Nanobody replacements at a mixed surface of THEM4

The site on acyl-coenzyme A thioesterase THEM4 from Megasphaera poses a problem of mixed chemistry: helix, strand and loop lie close together, so a binder must accommodate hydrocarbon, charged groups and backbone polarity at once. All structures and binding outcomes here come from computation, and none has been measured experimentally.

Target sequence: MDLKQTDAANRDTWCFACGTDNPIGLKLKMTITGQSCVAYFTPRREHQSYADRMHGGLISTLLDEVMGDYIFKTTGIPAYTAKIDVRFRKAARIGETLKVEGRIVQHRGRLYITEGSVTKEDGTVVAEATARMMTAK

Starting nanobody: QVQLVESGGGLVQAGGSLRLSCGASGTISNFNAVGWYRQASGKQRELVASIIFNGITDYADSVKGRFTISRDNAKNTVYLQMNSLKPEDTAVYYCKANQYANGRFYYYWGQGTQVTVSS

Predicted structure:
């Protein structure tokens, strides 16, 4: 599989989470660091649900993206989410920089079991997730 | 440019053991995944075992319980320990590494090492 073709087709155009061309996208930039895929995100007013609070659905989007990106950067094959479970611990406030992490914890064939977390700069856990993700091949 | 070199192949009787080594000219911890593949004469190349950057492994059903993949970063080497070998394991074994760097995805293959299991 040619990585150039895969990158051009999927992750770098209109993806809501990481696409650079999506005018309402989150523009998440993800890097493999140590044991996990890491991104940082600072929610703005347009990301709120209640006043001053980041929308839980967008927190879930951050988690889904970093867990899937770990698989993509490991395999070169896009992964599709079959199931994601998110547990919300604390609110994330508008203007707070969040650390978003995801990693593979089990792999069997096309199935990847992943874990992820969202934390504040002071270490407060905002959310945790597990997911079952499948590569197309 | 990264080069992978397999070693440790040879002729062994059924029930015996071999350990294959995959040495890398680059730093093996920079690979996102390393896998062992095999190709028997007249057959398609198939995945045997893989280990990803964080140490998670996977195995083909035909070798699970008999083969073990491991990584030694200090020796810059990935191993395939093959126990309870069967004639059906006879093949050329290849090491493959996956690397994602600078926005690009790279695949590297070794030249292969022959494993022959006699009955």
């Amino acid at each position: 599989m040619d990585l150039k073709q895969t990158d051009a087709a999927n992750r770098d155009t209109w993806c809501f989470a990481c696409g650079t061309d999506n005018p309402i996208g989150l523009k998440l930039k993800m890097t493999i660091t140590g044991q996990s895929c890491v991104a940082y995100f600072t929610p703005r007013r347009e990301h709120q649900s209640y006043a001053d609070r980041m929308h839980g659905g967008l927190i879930s989007t951050l988690l889904d993206e970093v867990m899937g990106d770990y698989i993509f950067k490991t395999t070169g094959i896009p992964a599709y989410t079959a199931k994601i479970d998110v547990r919300f611990r604390k609110a994330a406030r508008i203007g707070e920089t969040l650390k978003v992490e995801g990693r593979i914890v089990q792999h069997r064939g096309r199935l990847y079991i992943t874990e992820g977390s969202v934390t504040k700069e002071d270490g407060t856990v905002v959310a945790e997730a597990t997911a079952r993700m499948m590569t197309a091949k | 440019q990264v080069q992978l070199v397999e070693s440790g192949g040879g002729l062994v009787q059924a029930g015996g053991s071999l350990r294959l080594s995959c040495g890398a000219s680059g730093t093996i911890s920079n690979f996102n995944a390393v896998g062992w593949y095999r190709q028997a004469s007249g057959k398609q190349r198939e995945l045997v075992a893989s280990i990803i950057f964080n140490g998670i492994t996977d195995y083909a059903d035909s070798v699970k319980g008999r083969f073990t993949i491991s990584r030694d970063n200090a020796k810059n080497t990935v191993y395939l320990q093959m126990n309870s070998l069967k004639p059906e394991d006879t093949a050329v074994y290849y090491c493959k590494a996956n690397q994602y760097a600078n926005g690009r995805f790279y695949y590297y293959w070794g030249q292969g090492t022959q494993v022959t299991v006699s009955s």

Numbering is sequential along each chain, not by an antibody scheme. Every replacement is in the nanobody, and each candidate is built from and compared with the incumbent, the best design so far.

With p.Tyr106Thr in CDR3, the modelled interface improves. The tyrosine has no stable partner, whereas threonine lies against target Lys4 and hydrogen-bonds to target Thr6. A short, β-branched polar side chain plausibly suits this strand. Neighbouring binder Phe105 also gains a backbone hydrogen bond with target Asp7. This candidate becomes the incumbent.

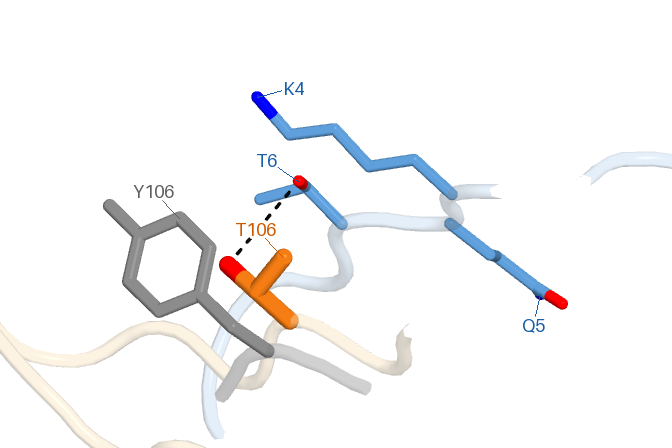
p.Tyr106Thr beside target Lys4, Gln5 and Thr6, with the old side chain gray, the new one orange and target residues blue. Dashes in these pictures mark polar contacts in a single prediction; the discussion ignores those that don't recur across predictions.

Combining p.Phe105Leu, p.Thr106Ile and p.Tyr107Arg in CDR3 brings a large predicted loss, and the incumbent stays. The original residues span target Lys4 to Asp7, with binder Phe105 also reaching target Phe72, Lys73 and Gly76. The candidate has no reliable placement, and the changes cannot be judged separately.

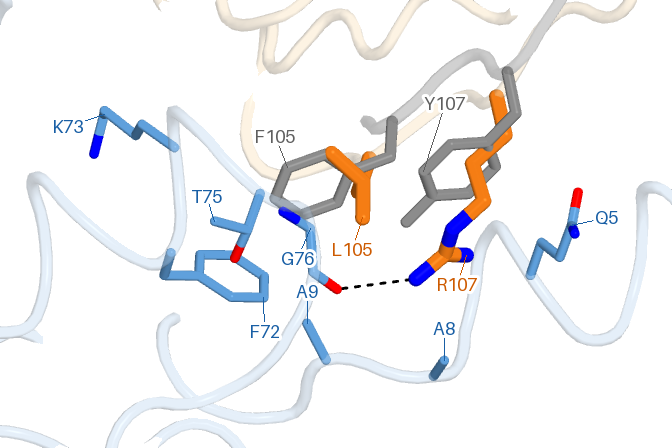
p.Phe105Leu and p.Tyr107Arg with target Gln5, Phe72, Lys73 and nearby residues.

The pair p.Asp58Asn in CDR2 and p.Arg104Lys in CDR3 is predicted to impair binding and is dropped. Asparagine keeps the hydrogen bond to the backbone of target Gly109 but loses contact with target Arg108, perhaps for lack of negative charge. Lysine only grazes target Asp7, where arginine covers Thr6 to Ala8. Either change could be responsible.

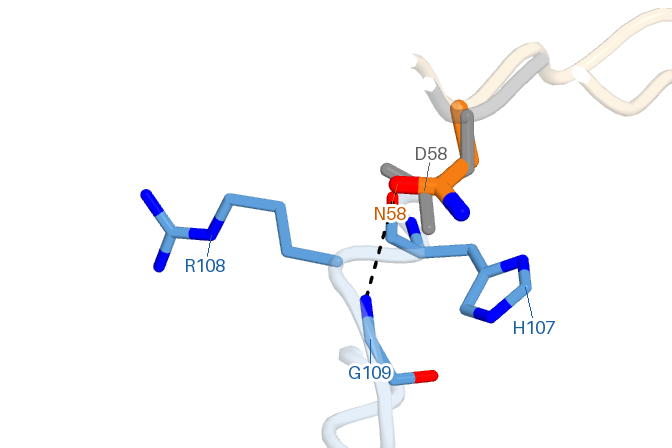
p.Asp58Asn beside target His107, Arg108 and Gly109.

On p.Tyr100Ile in CDR3, the modelled interface deteriorates sharply, leaving the incumbent in place. Tyrosine rests against target Ala9 and Lys73, while the variant cannot be positioned with confidence. A shorter, branched side chain may be a poor substitute for a flat ring alongside lysine.

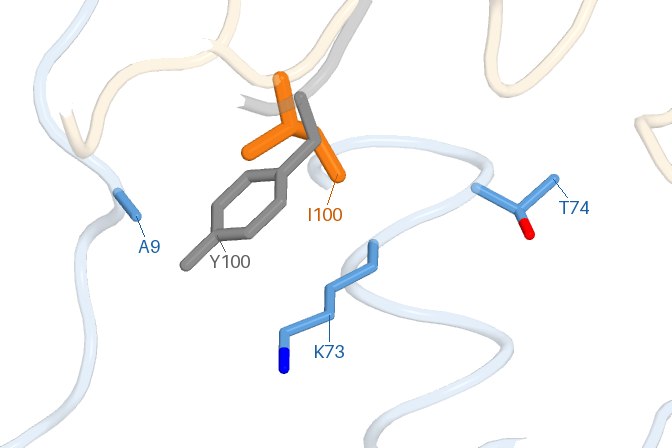
p.Tyr100Ile laid onto the earlier pose, with target Ala9, Lys73 and Thr74.

The replacement p.Phe105His in CDR3 gives a large predicted loss and is set aside. Phenylalanine contacts target Ala9, Phe72, Lys73 and Gly76. Histidine offers a smaller, more polar ring, but with no dependable model of this complex, the cause remains open.

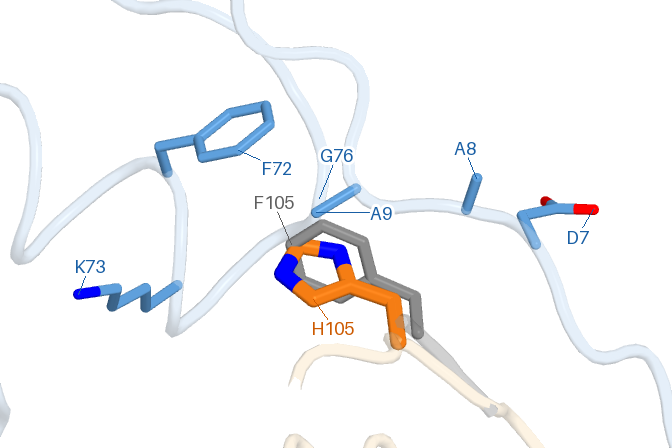
p.Phe105His laid onto the earlier pose, with target Asp7, Phe72, Lys73 and nearby residues.

Introducing p.Gly103Val in CDR3 is predicted to impair binding, so the incumbent holds. This position's backbone hydrogen bond moves from target Ala9 to Ala8. Binder Phe105 likewise switches from target Asp7 to Thr6 and leaves Phe72. The pairing appears to slip by a residue, although that need not be the cause of the loss.

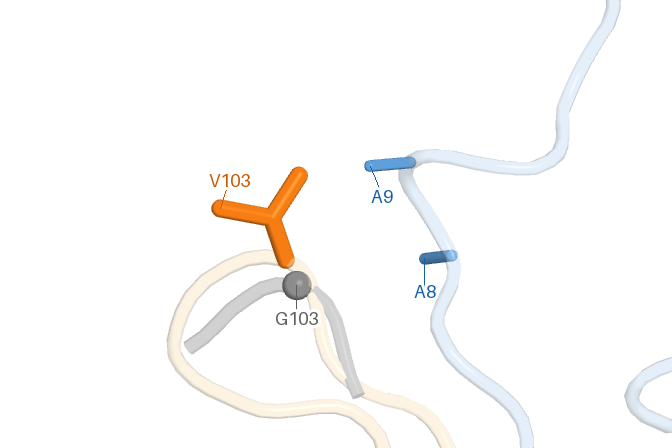
p.Gly103Val beside target Ala8 and Ala9.

Together, p.Ala33Ile in CDR1, p.Ile56Val in CDR2 and p.Gly103Ser in CDR3 yield a predicted gain and a new incumbent. Isoleucine settles against target Thr74, which alanine scarcely reaches. Valine adds target Ile104 to the existing Val105 and Gln106 contacts. Serine shifts its backbone bond to target Ala8, just as Val103 does, so that shift is tolerable here. Closer nonpolar fit may explain the gain, but no single replacement can take credit.

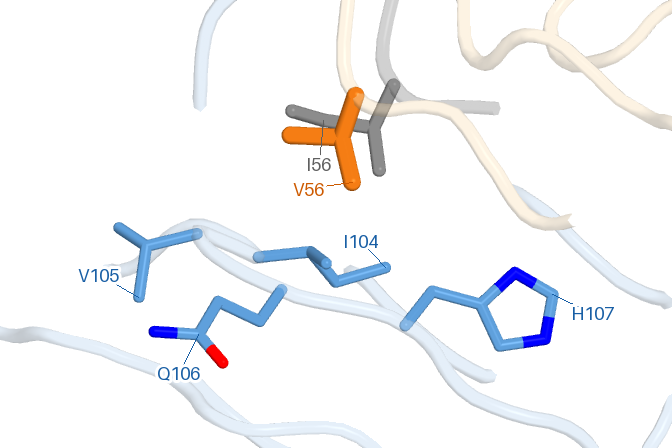
p.Ile56Val beside target Ile104, Val105, Gln106 and His107.

With p.Ile52Thr in CDR2 and p.Tyr107His in CDR3, the modelled interface deteriorates, and neither is kept. The nanobody shifts, and position 52 trades target Thr74 and Ile104 for Thr130. Histidine finds no lasting partner, whereas tyrosine contacts target Lys4 and pairs with its backbone. Both loops give up an anchor, so the cause is ambiguous.

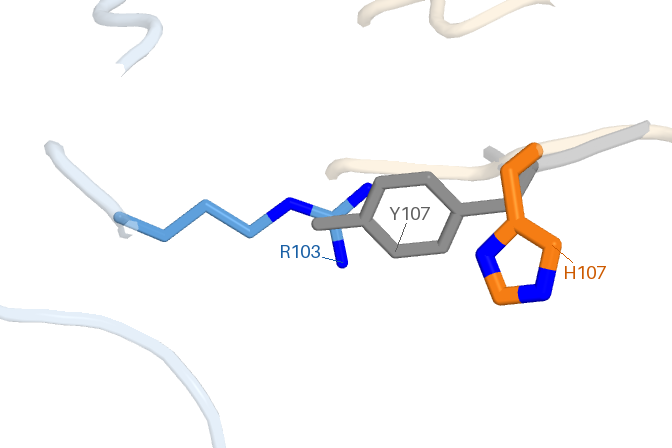
p.Tyr107His near target Arg103, with the old binder laid onto the new pose.

A candidate carrying p.Val56Met in CDR2 and p.Tyr107Trp in CDR3 is predicted to impair binding severely and is discarded. Valine sits along target Ile104 to Gln106, and tyrosine against target Lys4. Both replacements add bulk, but crowding is only a guess because no trustworthy binding arrangement emerges.

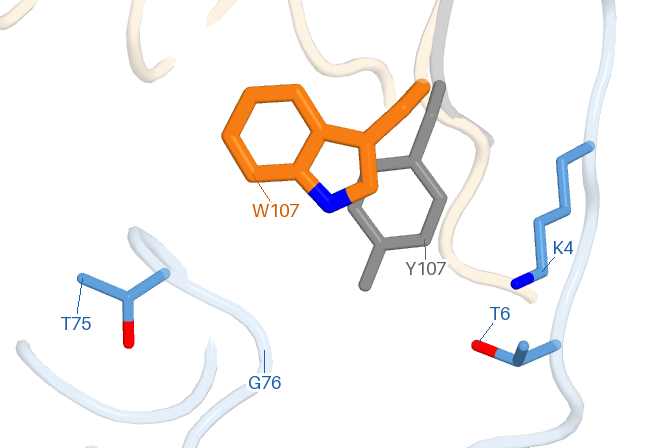
p.Tyr107Trp laid onto the earlier pose, with target Lys4, Thr6, Thr75 and Gly76.

The combination of p.Phe53Lys and p.Val56Ile in CDR2 with p.Tyr108Leu in CDR3 produces a predicted loss, and the incumbent remains. Lysine still meets target Gly34, leucine still meets target Leu3, and isoleucine extends the strand contact to target His107. These contacts do not explain the result.

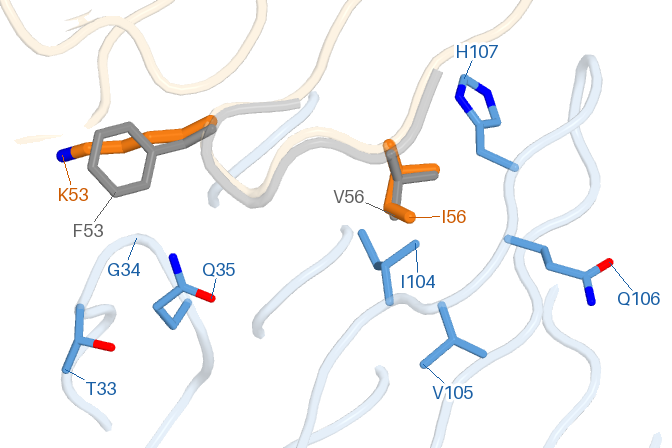
p.Val56Ile and p.Phe53Lys with target Thr33 to Gln35 and Ile104 to His107.

After p.Asn54His in CDR2, the modelled interface deteriorates greatly, and asparagine is retained. Histidine preserves the Gln35 contact and the hydrogen bonds to Tyr70 and the Ile104 backbone on the target, and it lies more extensively against those last two residues. Nothing in these contacts accounts for the loss, though the ring may be too bulky for this polar junction.

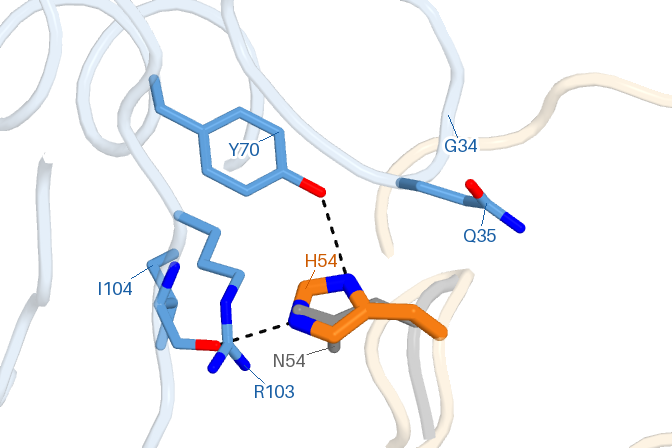
p.Asn54His among target Gly34, Gln35, Tyr70, Arg103 and Ile104.

For p.Ile52Ser in CDR2, the result is a large predicted loss, and the incumbent stands. The nanobody adopts a different orientation, with serine against target Thr130 instead of Thr74 and Ile104. Threonine shows the same exchange, which suggests that isoleucine's hydrocarbon bridge between helix and strand holds the binder in position.

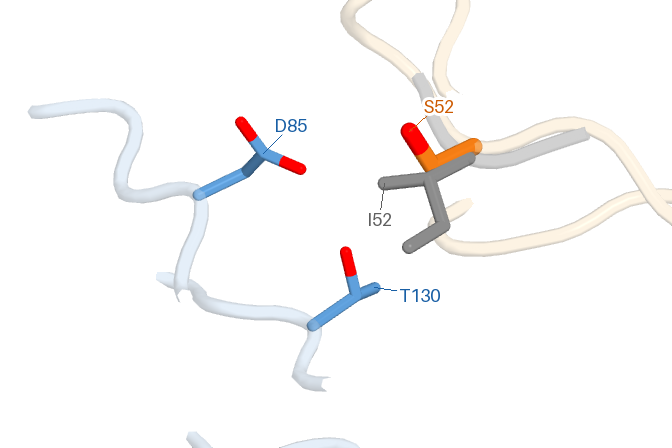
p.Ile52Ser near target Asp85 and Thr130, with the old binder laid onto the new pose.

Pairing p.Phe53Ala in CDR2 with p.Phe105His in CDR3 is predicted to improve binding, and both enter the incumbent. Alanine keeps the contact with target Gly34, whose backbone now bonds with that of binder Asn54, perhaps because a smaller neighbour allows closer approach. Histidine retains target Phe72, Lys73 and Gly76, adds a hydrogen bond to the Phe72 backbone, and moves its own backbone pairing from target Thr6 to Asp7. Since the same histidine fares badly in an earlier background, its value seems to depend on the surrounding sequence. Neither replacement is isolated here.

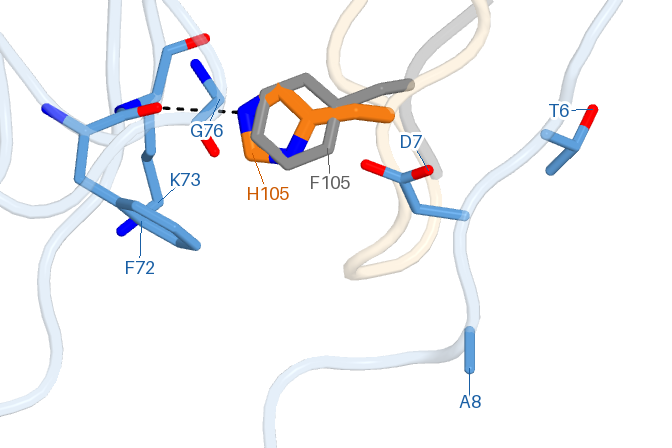
p.Phe105His with target Thr6 to Ala8, Phe72, Lys73 and Gly76.

With p.His105Arg, p.Tyr107Trp and p.Tyr108Phe in CDR3, the modelled interface deteriorates markedly, and none is carried forward. Arginine forms a salt bridge with target Asp7 but abandons Phe72 and Lys73, while the aromatic replacements keep their predecessors' partners. Losing the helix contact is a plausible cause, though tryptophan at 107 also appears in an earlier large predicted loss.

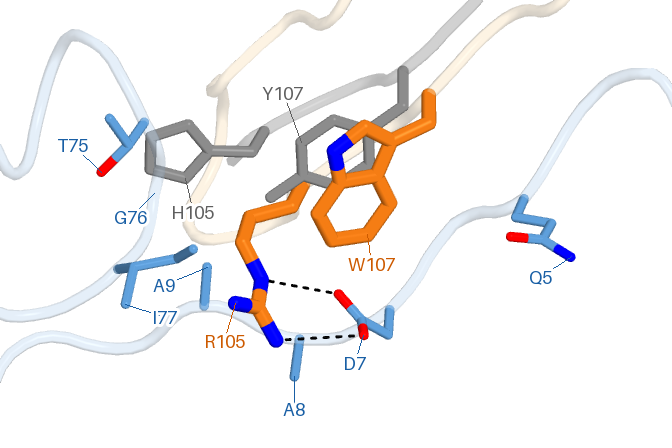
p.His105Arg and p.Tyr107Trp with target Gln5, Asp7, Ala9, Gly76 and nearby residues.

Making p.Asn54Phe and p.Asp58Tyr in CDR2 alongside p.Tyr100Asp in CDR3 is predicted to impair binding heavily, so the incumbent is unchanged. The replacements remove side chains that hydrogen-bond to the backbone of target Ile104 and Gly109, plus the ring against target Ile32 and Lys73. No convincing placement remains, and the individual effects are unresolved.

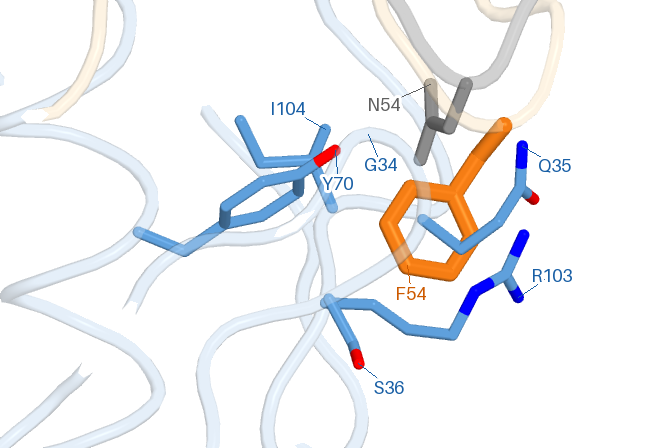
p.Asn54Phe laid onto the earlier pose, with target Gly34, Gln35, Tyr70, Ile104 and nearby residues.

The best design carries p.Ala33Ile, p.Phe53Ala, p.Ile56Val, p.Gly103Ser, p.Phe105His and p.Tyr106Thr. Its interface is confidently modelled and represents a large predicted gain over the start.

Final nanobody: QVQLVESGGGLVQAGGSLRLSCGASGTISNFNIVGWYRQASGKQRELVASIIANGVTDYADSVKGRFTISRDNAKNTVYLQMNSLKPEDTAVYYCKANQYANSRHTYYWGQGTQVTVSS

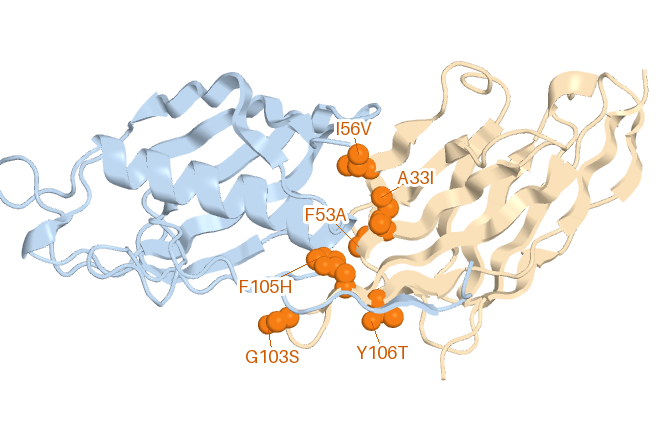
The whole final complex, with the target pale blue, the binder pale orange and side chains that differ from the start as orange spheres.

The predictions favor a binder that pairs its backbone with the target's N-terminal segment while covering the helix end and adjacent strand. Binder positions 105, 107 and 109 supply that pairing, with a small polar threonine at 106. At the helix, the models favor tyrosine at binder position 100 and a ring at 105, either phenylalanine or histidine according to context. Branched hydrocarbons at binder positions 33, 52 and 56 cover target Thr74 and Ile104, while compact polar Asn54 and Asp58 on the binder reach target backbone groups.

The clearest things to avoid, on these predictions, are a small polar residue at binder position 52, histidine at 54 and isoleucine at 100. Arginine at 105 and tryptophan at 107 are suspect only from combined replacements. Extra contacts or a new salt bridge do not by themselves ensure a predicted gain.